# An antibody Fv against a Dabb family protein

A phenylalanine on a loop, just after a lysine and a glycine, is the landmark of this site on a Dabb family protein from Eubacteriales. Most of the remaining surface is helical, with charged loop residues and a strand cysteine completing it. All structures here are generated by a model, and every effect on binding is predicted from them rather than measured.

Target (possibly one domain of the protein): MIRHIVAWAHQKGFSAEENQHNAQKVKETLEALKGQIEGVVELEVLIDPLDTSDKSVMLISLFASQAALAAYQVHPAHLEAAGFVKSVMEERICLDFDLG

Starting Fv: VH: DVQLQESGPSLVKPSQTLSLTCSVTGDSVTRGDYSWIRKFPGNRLEYMGYVNRLGGAVYNPSLKSRISITRDTSKNQYYLDLNSVTTEDTATYYCANDDKLYWGQGTLVTVSA VL: DIVLTQSPATLSVTPGNSVSLSCRASQSIVRGLHWYQQKSHESPRLLIKAASERASGIPSRFSGSGSGTDFTLSINSVETEDFGMYFCQQDFSAISTFGGGTKLEIK

A model of the two together, with the target as the first chain:
């Protein structure tokens, strides 16, 4: 199984209220992909960081295989969701681990 | 520092396949999406597609039947193949990294009989 | 496809004056709009990302504004090295599109 973690900062230029609204929409949009894309075992988006967090939004997901993660990355539903995410988020980091 | 460098032929005949290489130094092609972009005579830019961190590609629908973007992670290179070219494919071809901060110098490819 | 319309096509300015360049999207792209400069015989150079954030190393005389469909690149006190082509680009869709460009030239 593959652990796929992505984290972002909010883009500059949004108010705190806009950041909260945008984060909620990122969460809803990405979590909906679990029901649309085969091979997604877990997918959760965390949007309420503590003050000690370097990033503000995190996707934590689990895929059945590397092939499932690869199919997810090019799936039309994921590509559409990524458009909104890119429009409100920045400083993306990605961690991928093979859990065996 | 990330550097990208295009290489390949400067002249291709109609109906042939245009094949270009982008060599990447200072970063890994497995660490982001890597793109091909072309600039036509008259300053029109077209985003052709990209290869992702896992080697999957996403293509401009206008090119989907003719385009292939692949990579070789051991050489840290990625490639453009554009089949069945016509004179309308004459352009300067650029490779660029994920956030478009780093571009290659560009290579002019002329399609002519 | 998301169409980006840049205006004007050509903008003539005396160095030291300020200018504004427009980019209009055919649908809302929120802040998914980026600005590039391209001088003759050079690769494009990223100036502004996400509508308003200057890229590293870009002088403070460049600024961006806008959201949704209407975006502006402003150059305060144009310098001689600023002449060239300026392009907007959206990455809201999986396959980006570019505007047609604005040529900034000496008056």
């Amino acid at each position: 199984m593959i652990r796929h973690i992505v984290a972002w900062a909010h883009q500059k230029g949004f108010s705190a209220e806009e950041n909260q609204h945008n984060a909620q929409k990122v969460k809803e949009t990405l979590e909906a992909l679990k029901g649309q894309i085969e091979g997604v075992v877990e997918l959760e988006v965390l949007i309420d960081p503590l003050d000690t967090s370097d990033k503000s939004v995190m996707l934590i997901s689990l895929f059945a295989s590397q092939a499932a993660l690869a199919a997810y990355q090019v799936h039309p539903a994921h590509l559409e969701a990524a458009g909104f995410v890119k429009s409100v988020m920045e400083e993306r980091i990605c961690l991928d681990f093979d859990l065996g | 520092d990330v550097q990208l460098q295009e290489s390949g032929p400067s002249l291709v005949k109609p109906s042939q396949t245009l094949s270009l290489t982008c060599s990447v130094t200072g970063d890994s092609v497995t660490r982001g999406d890597y793109s091909w972009i072309r600039k036509f005579p008259g300053n029109r830019l077209e985003y052709m597609g990209y290869v992702n961190r896992l080697g999957g590609a996403v293509y401009n629908p206008s090119l989907k039947s003719r385009i292939s973007i692949t990579r070789d992670t051991s050489k840290n290179q990625y490639y453009l193949d554009l089949n069945s070219v016509t004179t309308e494919d004459t352009a300067t071809y650029y490779c660029a990294n994920d956030d478009k901060l780093y571009w290659g110098q560009g290579t002019l490819v002329t399609v002519s009989a | 496809d998301i169409v980006l319309t840049q205006s004007p096509a050509t903008l003539s300015v005396t160095p030291g004056n300020s200018v504004s360049l427009s980019c209009r999207a055919s649908q809302s792209i929120v802040r998914g709009l980026h600005w590039y400069q391209q001088k003759s015989h050079e690769s494009p150079r990223l100036l502004i990302k996400a509508a308003s954030e200057r890229a590293s190393g870009i002088p403070s005389r460049f600024s961006g504004s806008g959201s949704g469909t209407d975006f502006t690149l402003s150059i305060n006190s144009v310098e001689t090295e600023d002449f060239g082509m300026y392009f907007c680009q959206q990455d809201f869709s999986a396959i980006s599109t570019f505007g047609g460009g604005t040529k900034l030239e000496i008056k």

Numbering runs sequentially along each chain, without an antibody scheme. Residues labelled heavy or light belong to the binder.

At the start, heavy L54 and V58 in CDR-H2 rest on the target's helical surface. Light V30 and R31 in CDR-L1 meet target S87 and F14, while CDR-L3 covers target L79 and the stretch from G83 to S87. Like charges sit close together at heavy R53 and target R92, and at light E53 and target E90. Each round is compared with the current lead, initially the starting Fv.

## CDR-H2 and the light loops along the helices

Round 1 combines heavy A57E + light G32P and is predicted to bind much more weakly. Heavy A57 grazes target V74 and light G32 grazes target S87 beforehand, but the mutant has no reliable modelled pose. A charge near valine or a proline stiffening CDR-L1 could each be responsible.

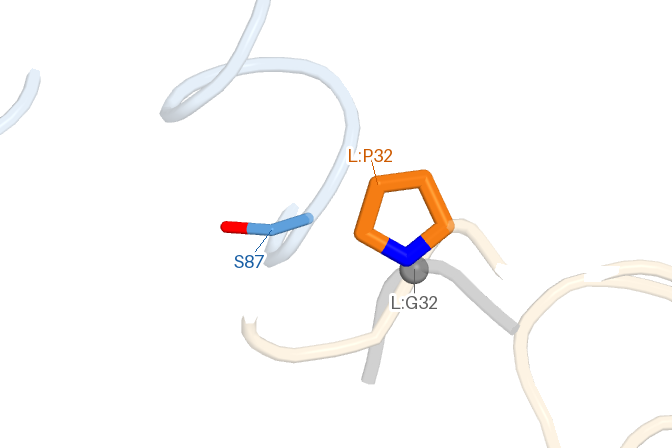
Light G32P near target S87, with the old side chain in gray, the new one in orange and target residues in blue. In every panel, a dashed line is a polar contact in that particular model; some don't hold up in repeat predictions, and the text doesn't count them.

In round 2, heavy Y50S + V58I is predicted to bind more weakly. Isoleucine keeps the valine's packing on target L79, whereas serine loses the tyrosine's faint touch on that residue. Removing the large ring may leave the loop less supported, though the mutations are not separated.

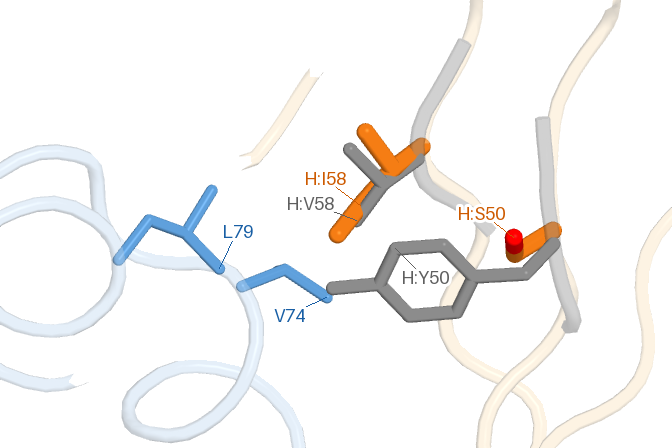
Heavy Y50S + V58I with target V74 and L79.

Light I29H + F92I, in round 3, leaves predicted binding about the same. Light I92 still covers target G83 and S87 but misses F84, and light H29 gives up a marginal contact with S87. Light V30 also stops packing on S87, while light R31 gains a hydrogen bond to the target K12 backbone. These changes may offset one another, and the starting Fv stays the current lead.

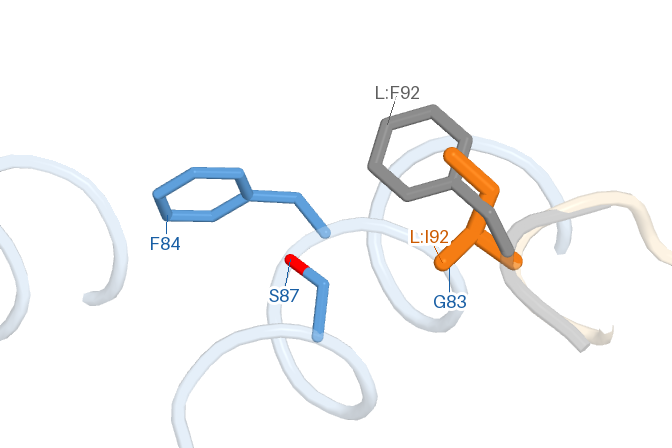
Light F92I with target G83, F84 and S87.

## Heavy 54 beside target L69, A70 and Q73

Round 4 brings heavy L54H, which is predicted to bind more tightly. Histidine retains leucine's packing on target L69, A70 and Q73 and adds a hydrogen bond to target D96. A ring with polar nitrogens plausibly suits this junction of nonpolar surface and carboxylate. This becomes the current lead.

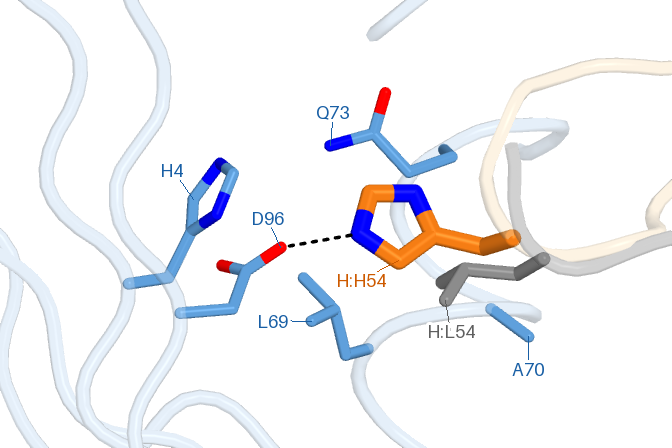
Heavy L54H among target H4, L69, A70, Q73 and D96.

With heavy H54V in round 5, the design is expected to bind far more weakly. Valine holds only target A70, losing L69, Q73 and the bond to D96. Its short, beta-branched side chain appears unable to span the patch.

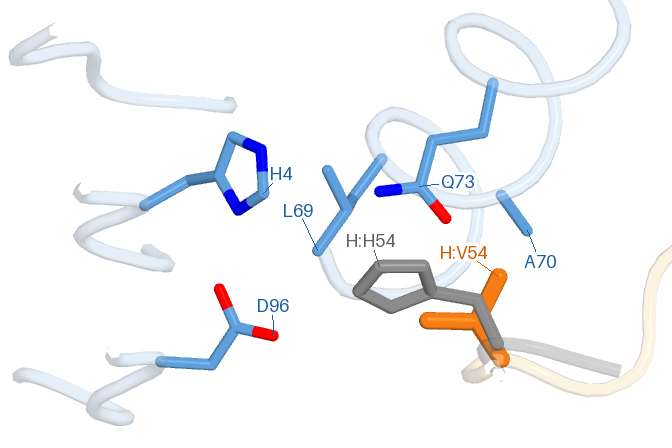
Heavy H54V among target H4, L69, A70, Q73 and D96.

## The charged loop and the neighbouring helices

Round 6 pairs light E53Q + F92Y and is predicted to bind more tightly. In CDR-L2, glutamine replaces a like-charge encounter with target E90 by a hydrogen bond to it. Light F92 packs on target G83 and S87 in the current lead, and tyrosine extends this to F84. Relieved repulsion and broader ring packing are both reasonable explanations. The pair is carried forward alongside heavy H54.

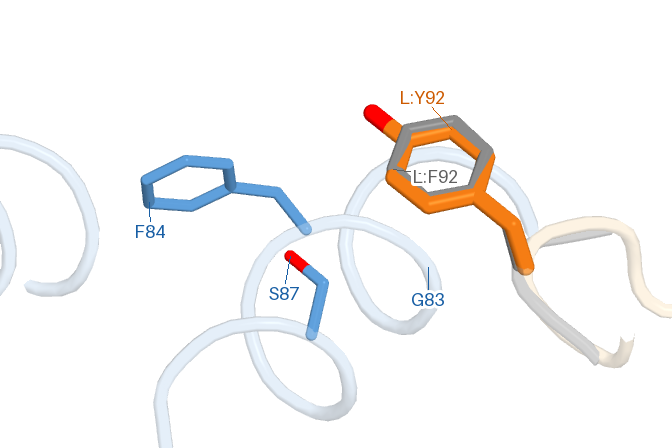
Light F92Y with target G83, F84 and S87.

Heavy R53Y, in round 7, is predicted to bind more weakly. The arginine packs on target C94 and sits near the positive target R92. Tyrosine removes that repulsion, keeps C94, packs on R92 and hydrogen-bonds to both Q73 and R92. The contacts look improved, so they do not explain the result.

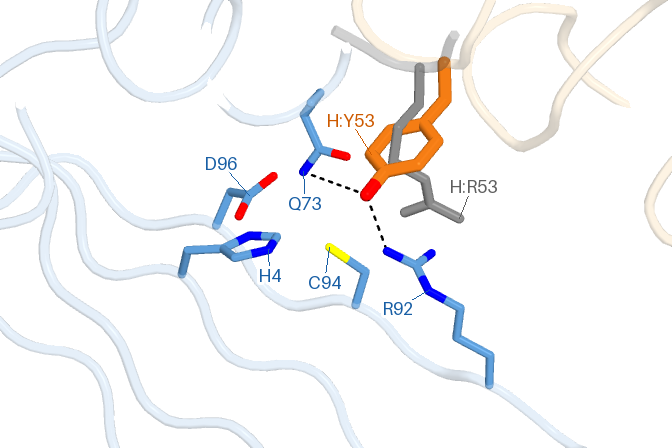
Heavy R53Y with target H4, Q73, R92, C94 and D96.

For round 8, heavy H54T + light R31V, the prediction is that the design binds more weakly. Threonine keeps target A70 and hydrogen-bonds to Q73, but loses L69 and D96. Light V31 packs on target F14, as the arginine does. The heavy mutation echoes the short reach seen in round 5, although the light one may contribute.

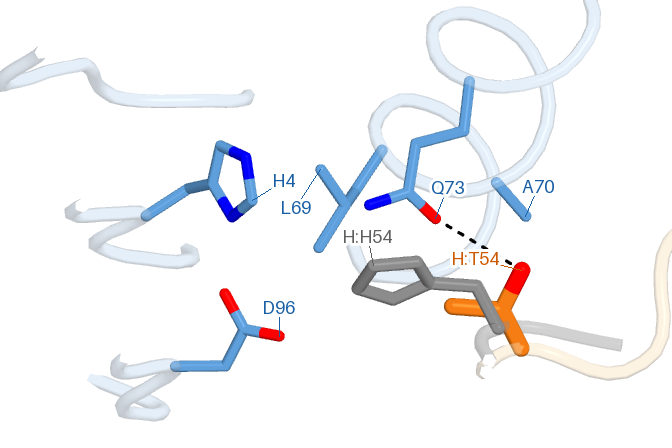
Heavy H54T among target H4, L69, A70, Q73 and D96.

Round 9 makes heavy Y50Q + R53M, and the Fv is predicted to bind much more weakly. Methionine preserves packing on target C94 without a charge beside R92, while glutamine loses the slight contact with target L79. So small a change in contacts hardly accounts for the drop, but each mutation alters a position where an earlier replacement also accompanied a loss.

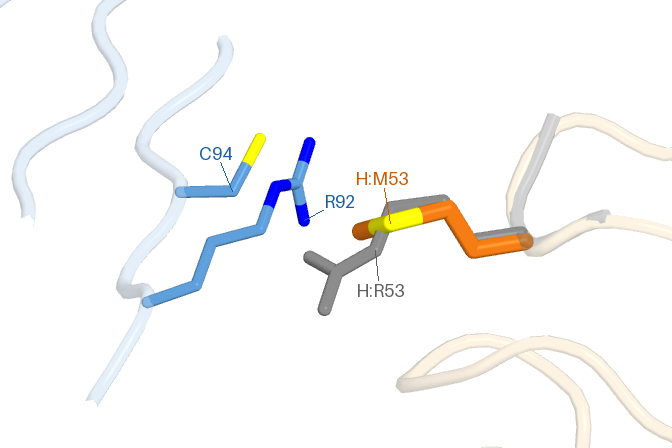
Heavy R53M with target R92 and C94.

## The surface from target V74 to S87

Heavy V58A + light D91W is round 10, and it is modelled to bind far more weakly. Heavy V58 packs on target V74 and L79, and alanine holds neither. Light 91 only brushes target K86, whether aspartate or tryptophan. Lost hydrophobic packing is a likely cost, and swapping an acid near lysine for a bulky ring may be another.

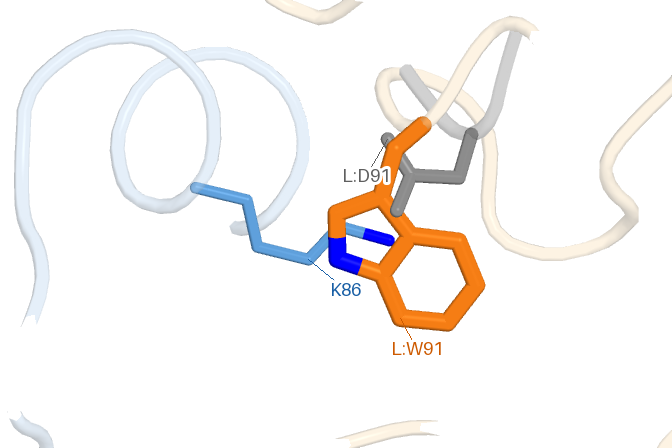
Light D91W beside target K86.

Round 11, light R31L + Y92T, is predicted to bind more weakly. Leucine maintains the packing on target F14. Threonine, however, only skims target G83 and S87 and leaves F84, which points to the missing ring as the likelier cause.

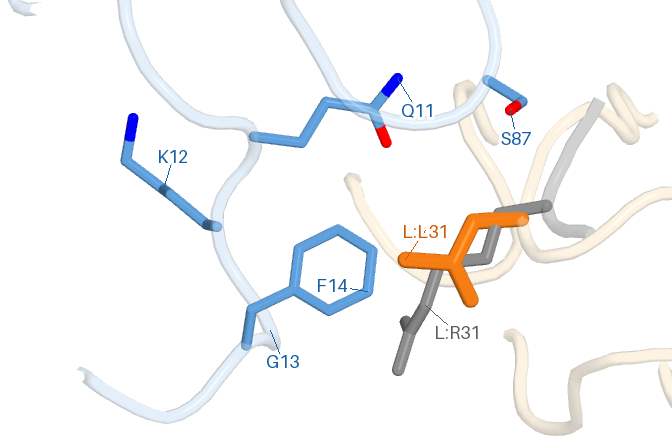
Light R31L with target Q11, K12, G13, F14 and S87.

Light I29T + Y92N follows in round 12 and is expected to bind much more weakly. Light 29 remains in marginal contact with target S87. Asparagine packs on and hydrogen-bonds to S87 but abandons G83 and F84. Elsewhere, light V30 picks up target F14 and heavy H54 loses target A70. The new bond seems a poor substitute for the ring, though light I29T could also unsettle CDR-L1.

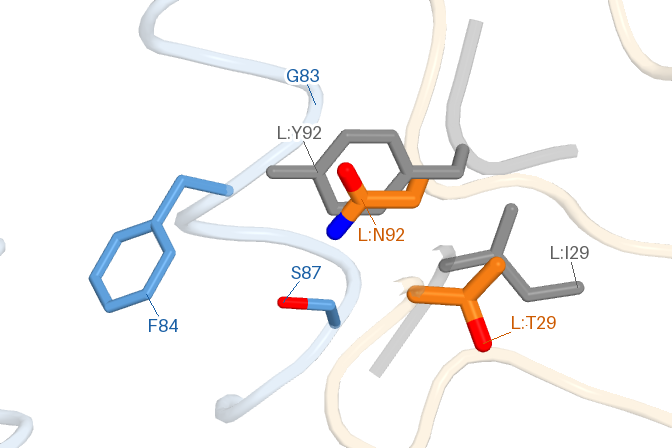
Light I29T + Y92N with target G83, F84 and S87.

## Around target F14 and V74

In round 13, heavy N52V + light R31Y is predicted to bind about as tightly as the current lead. Heavy N52 just reaches target Q73 and V74, whereas valine packs on V74. Light Y31 takes over the contact with target F14. Arginine, valine, leucine and tyrosine all pack there, so the contact appears to need no particular side chain. Neither mutation is kept.

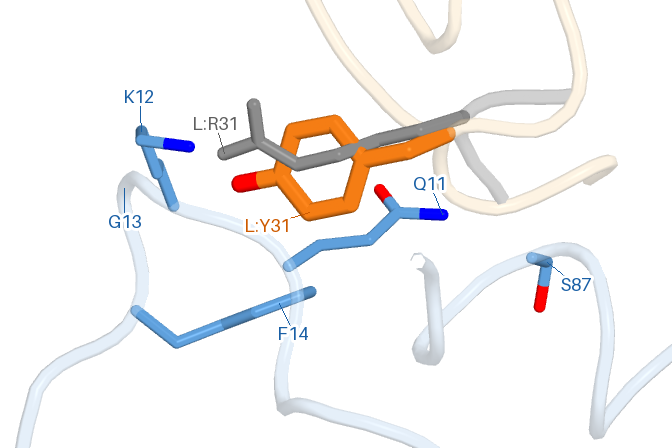
Light R31Y with target Q11, K12, G13, F14 and S87.

Round 14 tests heavy A57S, with little change in predicted binding. Serine, like alanine, makes only glancing contact with target V74. A small hydroxyl seems tolerable at this edge, and the current lead stands.

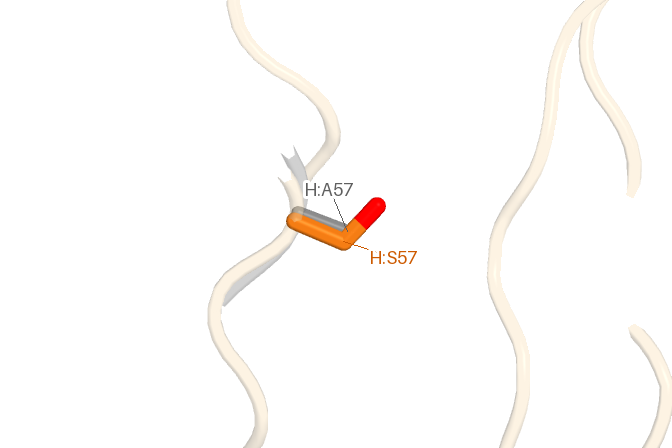
Heavy A57S, with no target residue near enough to be drawn.

## Light-chain side chains over target S87

Light V30A, in round 15, is predicted to bind more weakly. Valine packs on target S87, but alanine scarcely reaches it. With no other mutation present, the result suggests that valine's extra methyl groups provide useful cover for the helix.

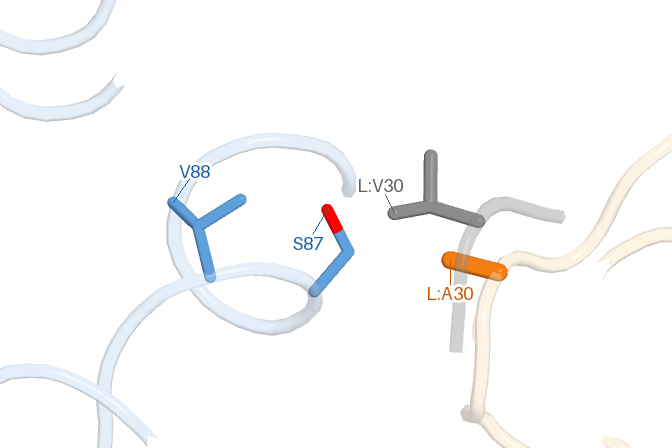
Light V30A beside target S87 and V88.

Round 16 applies light Y92T alone, and the design is expected to bind more weakly. Threonine packs on target S87 but loses G83 and F84, and a new contact between light V30 and target F14 does not make up the difference. This supports the reading of round 11. Glycine leaves the helix surface open, and a large side chain can probably cover it better.

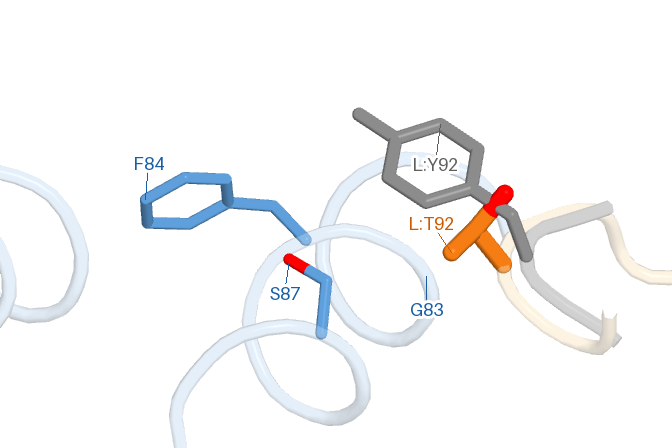
Light Y92T with target G83, F84 and S87.

## CDR-H2 and CDR-L2

Heavy R53W, in round 17, is predicted to bind far more weakly. Tryptophan keeps the packing on target C94 and removes the charge near R92, so again the contacts offer no explanation. Arginine may serve the loop's shape or the wider electrostatics in a way that neutral replacements do not.

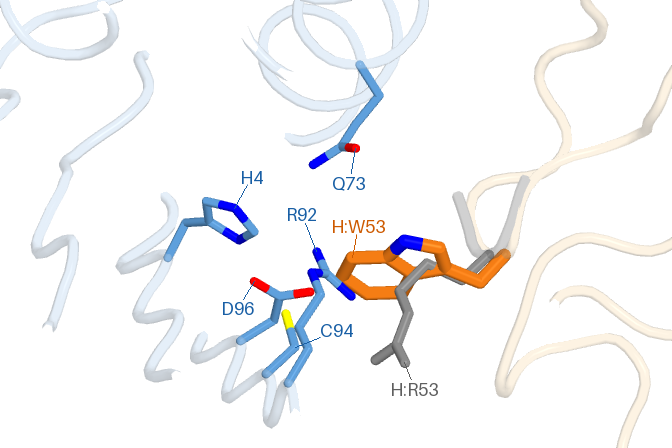
Heavy R53W with target H4, Q73, R92, C94 and D96.

Round 18 combines heavy H54L + light S52I and is predicted to bind more tightly. Leucine packs on target L69 and A70, giving up histidine's contact with Q73 and bond to D96. Light S52 has no consistent target contact, while isoleucine lightly touches target K12 and G13. Because round 4 favors histidine over leucine, light S52I is the tempting explanation, but it is never tested alone and its contacts are thin. Both mutations are kept.

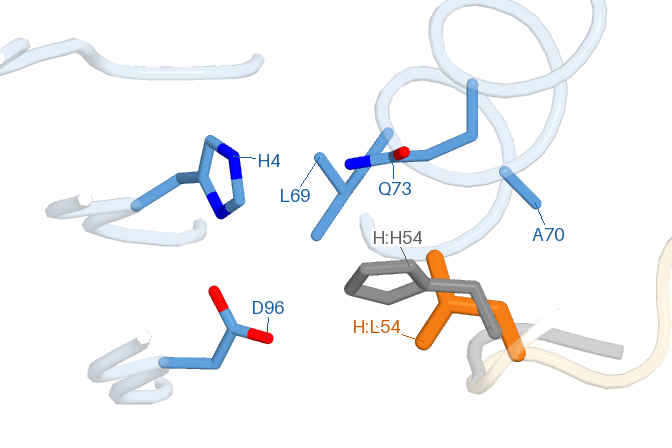
Heavy H54L among target H4, L69, A70, Q73 and D96.

## The resulting Fv

The round 18 design is the best overall. It has a confidently modelled interface and is predicted to bind much more tightly than the start. It carries light S52I + E53Q + F92Y, with the heavy chain back at its original sequence. In this model, light R31 also hydrogen-bonds to the target G13 backbone, and light V30 packs on both F84 and S87.

Final Fv: VH: DVQLQESGPSLVKPSQTLSLTCSVTGDSVTRGDYSWIRKFPGNRLEYMGYVNRLGGAVYNPSLKSRISITRDTSKNQYYLDLNSVTTEDTATYYCANDDKLYWGQGTLVTVSA VL: DIVLTQSPATLSVTPGNSVSLSCRASQSIVRGLHWYQQKSHESPRLLIKAAIQRASGIPSRFSGSGSGTDFTLSINSVETEDFGMYFCQQDYSAISTFGGGTKLEIK

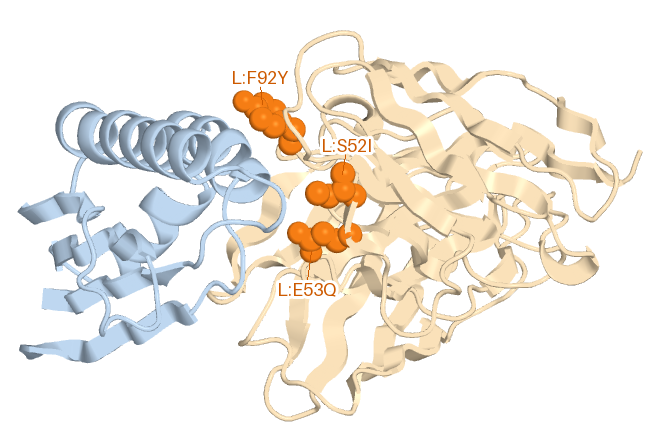
The whole final complex, with the target pale blue, the binder pale orange and side chains that differ from the start as orange spheres.

## What this target wants

The predictions favor broad coverage of the helices. Light 92 suits a large side chain over target G83, F84 and S87, with tyrosine in the best design, and light 30 does better as valine than as alanine. Heavy 54 needs enough reach for target L69 and A70, which leucine and histidine supply. Heavy V58 provides hydrophobic packing on V74 and L79, with light A94 also on L79 and light D91 against K86.

Around the loops, the favored design has a neutral hydrogen-bonding glutamine at light 53 facing target E90, and isoleucine at light 52 near K12 and G13, though each arrives with another mutation. Various side chains can meet target F14 from light 31. Heavy 53 is best left as arginine despite the nearby target R92.

The predictions argue against short beta-branched residues at heavy 54, small polar ones at light 92 and aromatics at heavy 53. Evidence from paired mutations also advises caution about replacing heavy Y50, shrinking heavy V58, or introducing heavy E57, light P32 or light W91.